Q: The target is a ParE-like toxin domain protein from a bacterial type II toxin-antitoxin system: MKIFQMMRFKNYAKKLPRHFQQVVLDAVEDIMANPDAGELKKGDLAGFRVHKFTMGRQLILMAYKVENDSLVLYQAGPHENFYKNLKRYLKEIGG

The starting binder is a nanobody, numbered sequentially along its chain: EVQLVESGGGVVQPGGSLRLSCVASRIPFFLSTMAWYRQTPGNQRDWLATINLVGPTTYADSVKGRFTVSRDNAKNTVYLQMNSLRPEDTALYYCRDETDDYWGQGTLVTVSS

A model of the two together, with the target as the first chain:
């Protein structure tokens, strides 16, 4: 399965301290092992799944899709405003 | 500016081993899928091996079992361990960032008696 990263995900991940970058990679590896485990979203976010993981003492959400045997990572961040921010992002990229 | 710098090439006898390194700068290396290619004069670059950002590897049939790709994200480095080298492995070896389509300048490997 190929992995693609949208720019918002890349910008979030590259700004993290190195030990937290490894936590994000571990979360991606967990998604790859079981892509269907993330919570399937409905409505405006139909087709998205959300994986939750802990980074430090904070709960982090990761929004992704599985399309054509590819994993596409869209956004990661804390729960506060996560879905509002994701919807805004999708409107910006035309999707 | 992005740079991929290969090293570790040289002259080795048939049956020998070499370890190539490719150091990346100014890319988010830990998010990159990295690959090795090789090229002889007058020919296309041949894909050899790929390493995914979370660790899975794939290999061309011509090198499977002899070559091993690995990475060290702390050093922004991808490696190619080449064992049981043959004269036909003589080539210029390139690393590539498959995610963002960057190439190194290459390191020469010569396998000769």

Where do they meet?

A: Mainly on a helical face of the target and a neighboring strand. In CDR1, binder Phe30 rests against target Ala13, Lys14, Gln21 and Leu25, and binder Leu31 against Lys10 and Ala13. In CDR2, Leu53 meets target Ile3, and Val54 meets target Val28 and Glu29. Framework Asn73 makes a backbone hydrogen bond to target Arg18, and CDR3 Asp100 forms a salt bridge with target Lys10. All structures and binding changes here are computed by a prediction model, not measured.

Q: What would you expect from the binder mutation p.Leu31Asn, beside target Lys10 and Ala13?

A: Probably much weaker binding. No reliable complex is predicted. A polar amide likely makes a poor partner for alanine's methyl group and lysine's hydrocarbon stem.

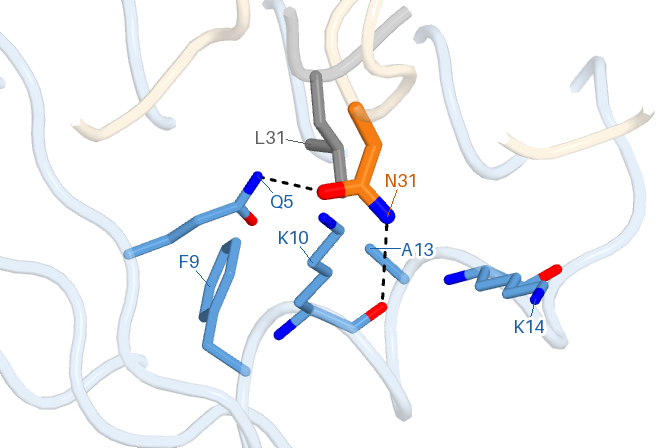
The mutation p.Leu31Asn, old side chain gray and new orange, with target Gln5, Phe9, Lys10, Ala13 and Lys14 in blue. These views use one predicted model apiece and draw its polar contacts as dashes; the text counts only contacts that most of the models share.

Q: Thr99, in the binder's CDR3, only grazes target Lys10. Does p.Thr99Ile affect binding?

A: It doesn't appear to, as predicted. Ile99 finds no lasting partner, so its added hydrophobic surface seems unused, though binder Leu53 picks up target Leu25. The starting sequence remains the working design.

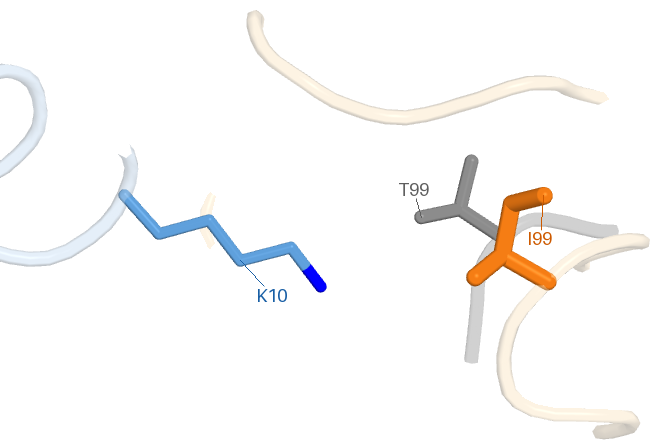
The mutation p.Thr99Ile with target Lys10.

Q: Is binding preserved when p.Leu31Tyr puts a ring against target Lys10 and Ala13?

A: No, predicted binding is greatly reduced, with no dependable placement. The ring may be too bulky.

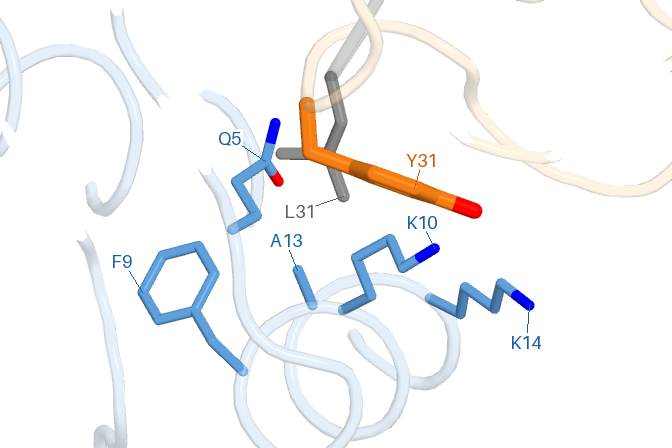
The mutation p.Leu31Tyr near target Phe9, Lys10 and Ala13.

Q: Say whether p.Leu31Ile, an isomer at that same spot, raises binding.

A: It doesn't; it lowers it in the model. Ile31 keeps target Lys10 and Ala13 and adds a backbone hydrogen bond to Gln5. Binder Pro28 replaces Phe30 against target Lys14, and binder Leu53 reaches target Leu25. Branching closer to the backbone may unsettle the loop.

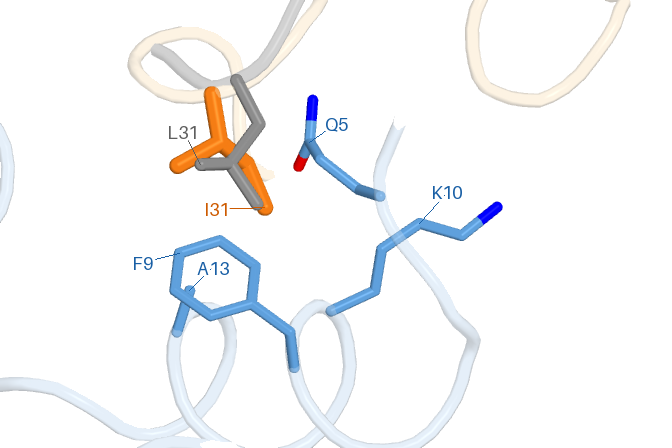
The mutation p.Leu31Ile with target Gln5, Phe9, Lys10 and Ala13.

Q: Does the shorter p.Leu31Val weaken or strengthen the grip there?

A: It is predicted to weaken it sharply, leaving the binder's position uncertain. Valine branches like isoleucine and probably also lacks reach.

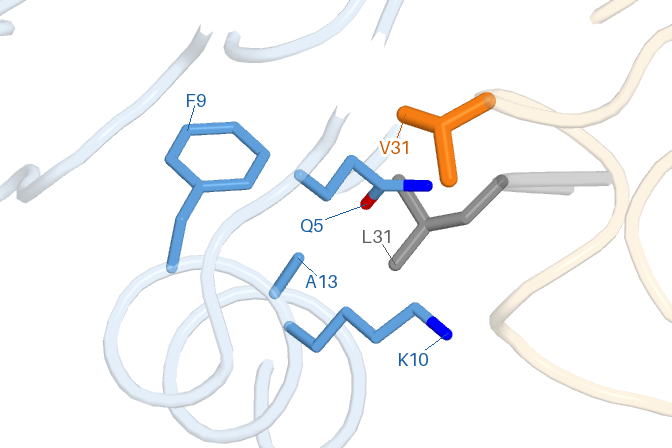
The mutation p.Leu31Val beside target Lys10 and Ala13.

Q: Binder Leu53 lies against target Ile3. Is binding lower or higher after p.Leu53Tyr?

A: Far lower, by prediction, and no convincing complex forms. A broad ring with a hydroxyl may fit this aliphatic contact badly.

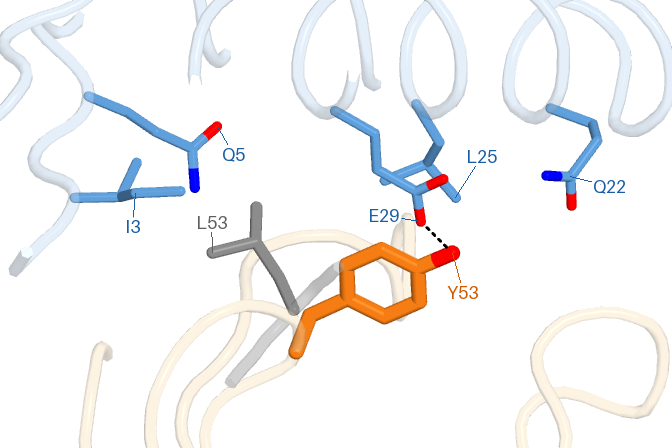
The mutation p.Leu53Tyr with target Ile3, Gln5, Gln22, Leu25 and Glu29.

Q: Binder Val54 touches target Val28 and Glu29. What would you expect from p.Val54Pro?

A: Probably a large loss, with no trustworthy arrangement predicted. Proline restricts the backbone and removes its amide hydrogen, which could distort the CDR2 turn.

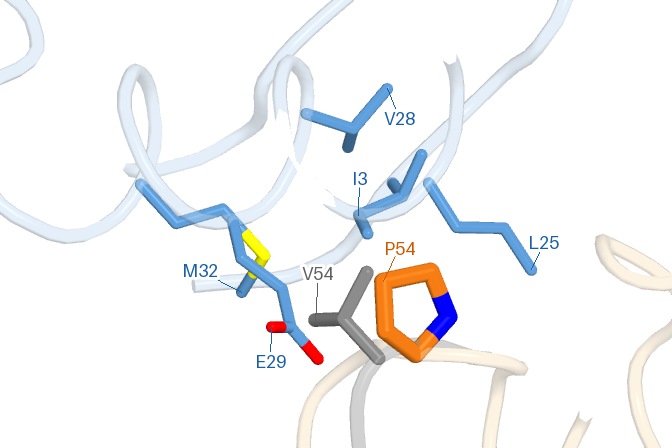
The mutation p.Val54Pro with target Ile3, Leu25, Val28, Glu29 and Met32.

Q: Binder Asn52, also in CDR2, brushes target Met1 and Ile3. Tell me whether p.Asn52Arg affects binding.

A: It seems to: predicted binding weakens greatly, and the model cannot place the binder reliably. Arginine's length or positive charge may be unwelcome beside the target's amino terminus.

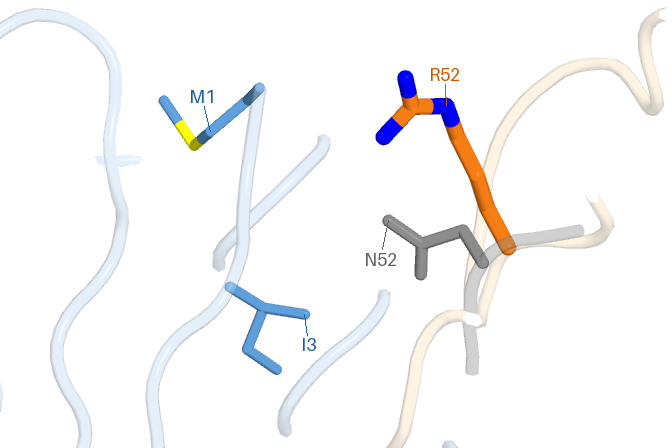
The mutation p.Asn52Arg with target Met1 and Ile3.

Q: Is binding preserved with p.Leu31Met, a flexible hydrophobe facing target Lys10 and Ala13?

A: No, it's heavily reduced in the prediction, and the docking is uncertain. Hydrophobicity alone seems insufficient; leucine's forked shape probably matters.

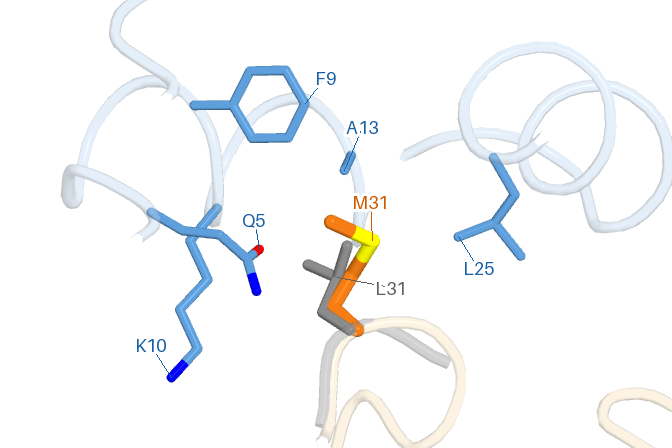
The mutation p.Leu31Met near target Lys10, Ala13 and Leu25.

Q: Say whether trimming that side chain with p.Leu31Ala raises binding.

A: It doesn't; computed binding falls steeply, with no settled complex. A methyl group likely leaves leucine's space unfilled.

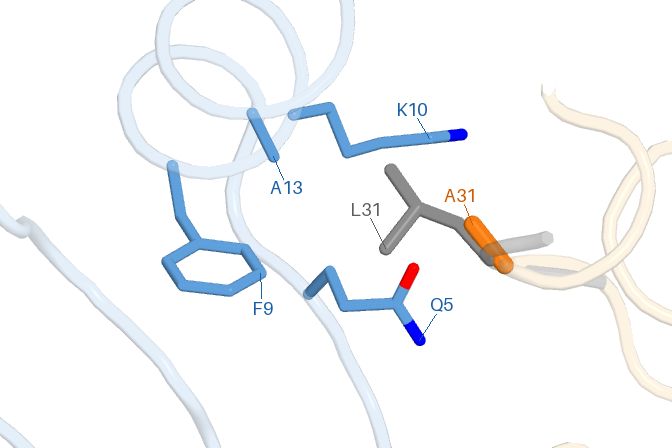
The p.Leu31Ala variant laid onto the working design's pose, with target Gln5, Phe9, Lys10 and Ala13.

Q: Does p.Leu53Gly, removing the side chain that meets target Ile3, weaken or strengthen the grip?

A: It weakens it greatly in the model, which finds no credible fit. Glycine gives up the hydrophobic contact and may loosen the loop.

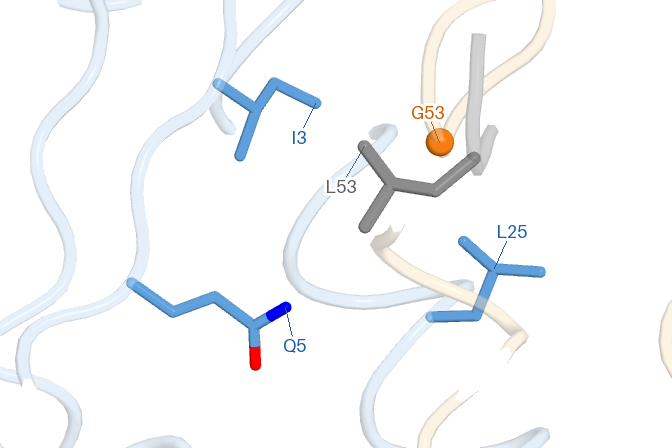
The mutation p.Leu53Gly with target Ile3, Gln5 and Leu25.

Q: Is binding lower or higher after p.Leu31Lys, next to target Lys10 and Ala13?

A: Much lower, as predicted, without a reliable binding mode. Lysine lacks leucine's shape and may be repelled by the target's lysines.

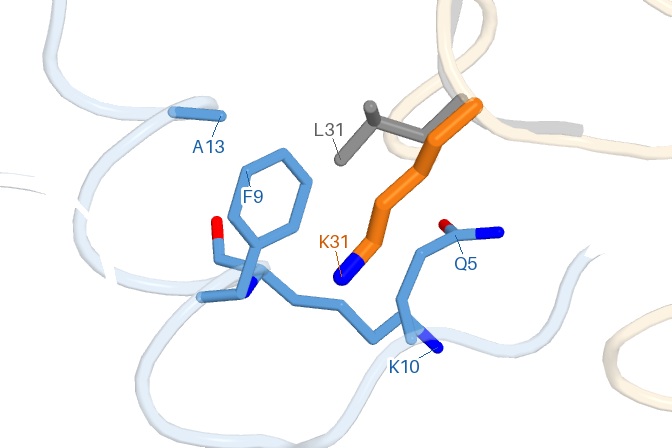
The p.Leu31Lys variant laid onto the working design's pose, near target Lys10 and Ala13.

Q: What would you expect from p.Asn52Asp, at the light contact with target Met1 and Ile3?

A: Probably stronger binding, and this variant becomes the working design. Asp52 only skims Ile3, while binder Leu53 gains target Leu25. Given the arginine result, a short acidic side chain may suit this spot, but the contacts show no salt bridge to explain the predicted gain.

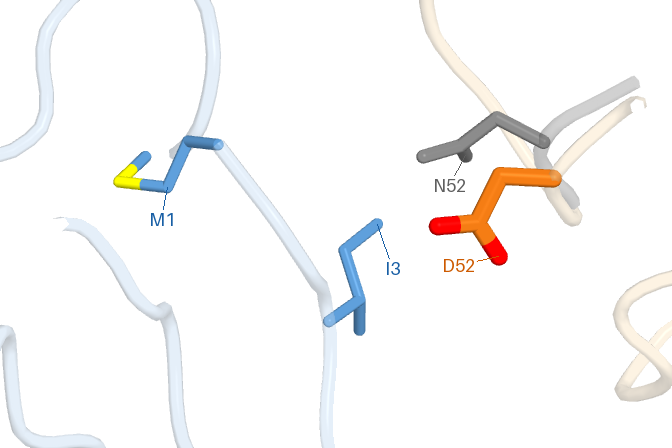
The mutation p.Asn52Asp with target Met1 and Ile3.

Q: Binder Leu31 now touches target Gln5, Lys10 and Ala13, with a backbone hydrogen bond to Gln5. Does p.Leu31Gln affect binding?

A: It seems to: modelled binding weakens drastically, and no clear complex emerges. Like asparagine, glutamine probably cannot replace leucine's nonpolar packing.

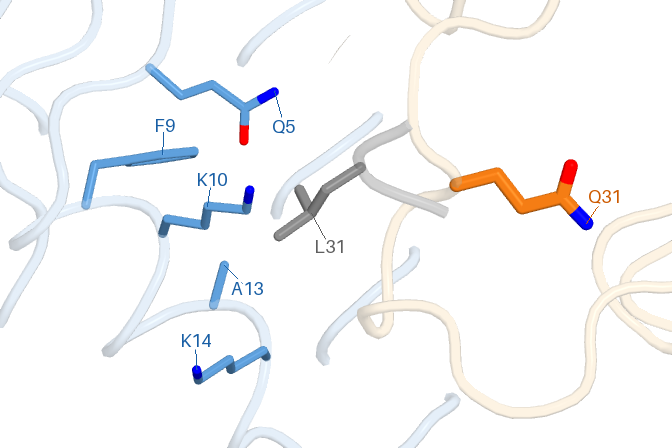
The p.Leu31Gln variant laid onto the working design's pose, near target Gln5, Lys10 and Ala13.

Q: Binder Leu53 now bridges target Ile3 and Leu25. Is binding preserved with p.Leu53Glu?

A: No, predicted binding collapses, along with confidence in the placement. Burying a carboxylate between hydrophobic side chains is likely costly.

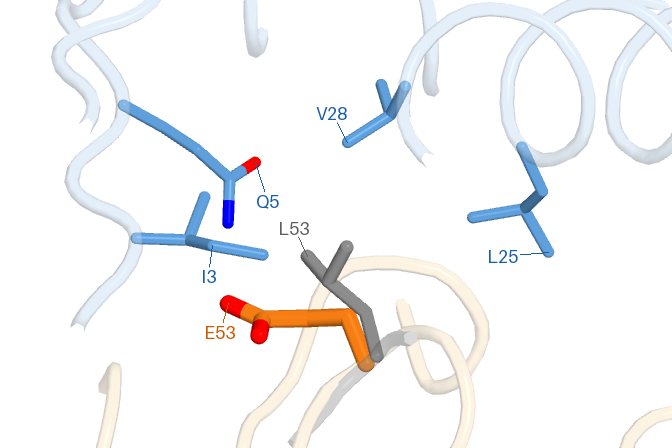
The p.Leu53Glu variant laid onto the working design's pose, with target Ile3, Gln5, Leu25 and Val28.

Q: Binder Phe30 spans target Ala13, Lys14, Gln21 and Leu25. Say whether p.Phe30Pro raises binding.

A: It does, by a large predicted margin, and the mutation joins Asp52 in the working design. Pro30 sits against target Arg18 and Gln21, while binder Pro28 moves onto Ala13, Lys14 and Gln21. Binder Leu31 loses its packing with target Gln5 and Lys10, and binder Val54 leaves target Leu25. The smaller, rigid residue may let CDR1 settle into a better fit.

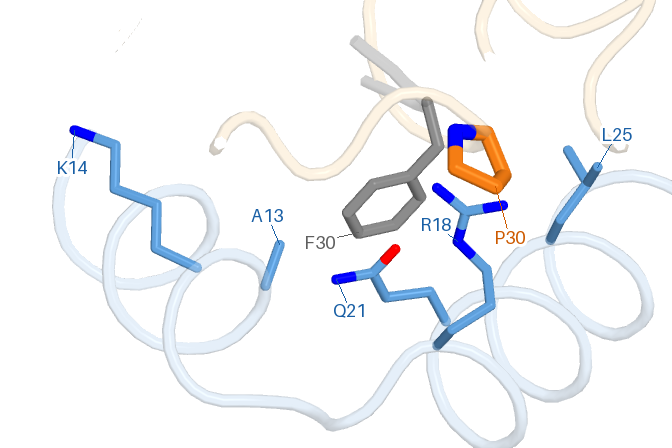
The mutation p.Phe30Pro with target Ala13, Lys14, Arg18, Gln21 and Leu25.

Q: Pro56, in the binder's CDR2, has no persistent target contact. Does p.Pro56Ser weaken or strengthen the grip?

A: It is predicted to strengthen it, so the mutation is kept. Ser56 has no steady partner either, but its neighbors shift. Leu53 gains target Ile3 and Val28, and Val54 trades target Met32 for Ile3. Asp52 loses its packing with Ile3 and a hydrogen bond to that residue's backbone. The benefit is probably indirect, through a less constrained loop.

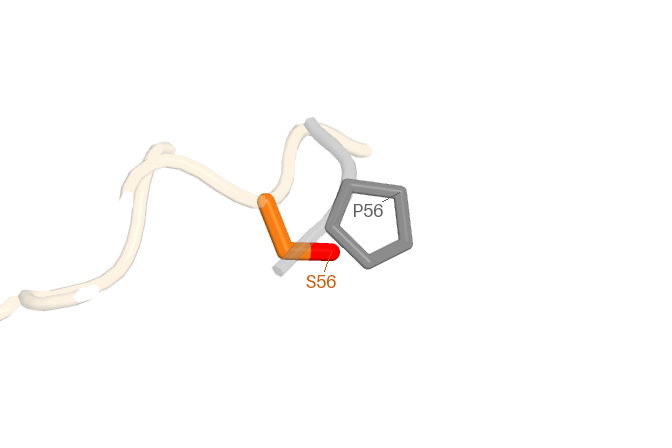
The mutation p.Pro56Ser, with no target residue close enough to be drawn.

Q: Which design is best overall?

A: The one carrying p.Phe30Pro, p.Asn52Asp and p.Pro56Ser, with a confidently modelled interface and far better predicted binding than the start: EVQLVESGGGVVQPGGSLRLSCVASRIPFPLSTMAWYRQTPGNQRDWLATIDLVGSTTYADSVKGRFTVSRDNAKNTVYLQMNSLRPEDTALYYCRDETDDYWGQGTLVTVSS

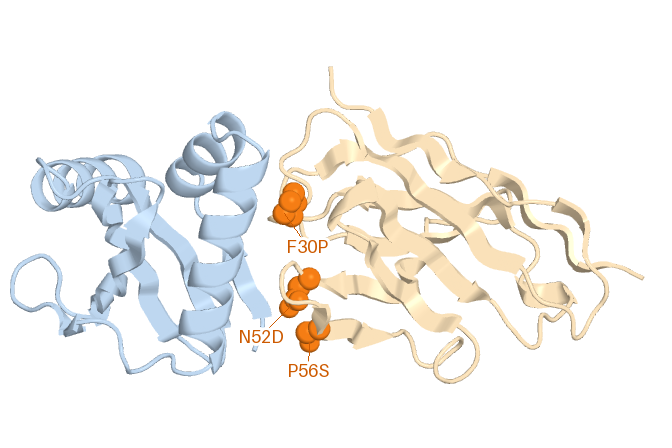
The final complex, target pale blue and binder pale orange, with side chains that differ from the start as orange spheres.

Q: What does this target want from a binder?

A: The predictions favor aliphatic side chains at the center. Binder Leu31 ends up against target Ala13, Gln21, Val24 and Leu25, with a backbone hydrogen bond to Gln5. Binder Leu53 covers target Ile3, Leu25 and Val28, and Val54 meets Ile3 and Glu29. Compact rings suit CDR1, with Pro28 on target Ala13 and Lys14, and Pro30 on Arg18 and Gln21.

Polar groups meet the target's basic residues. Binder Asn73 and Asn76 hydrogen-bond to Arg18, Thr99 makes a backbone hydrogen bond to Lys10, and Asp100 now pairs with Lys14. In CDR2, the predictions also favor aspartate at 52 and serine over proline at 56.

They argue against replacing Leu31, even with isoleucine, and against tyrosine, glycine or glutamate at 53, arginine at 52 and proline at 54.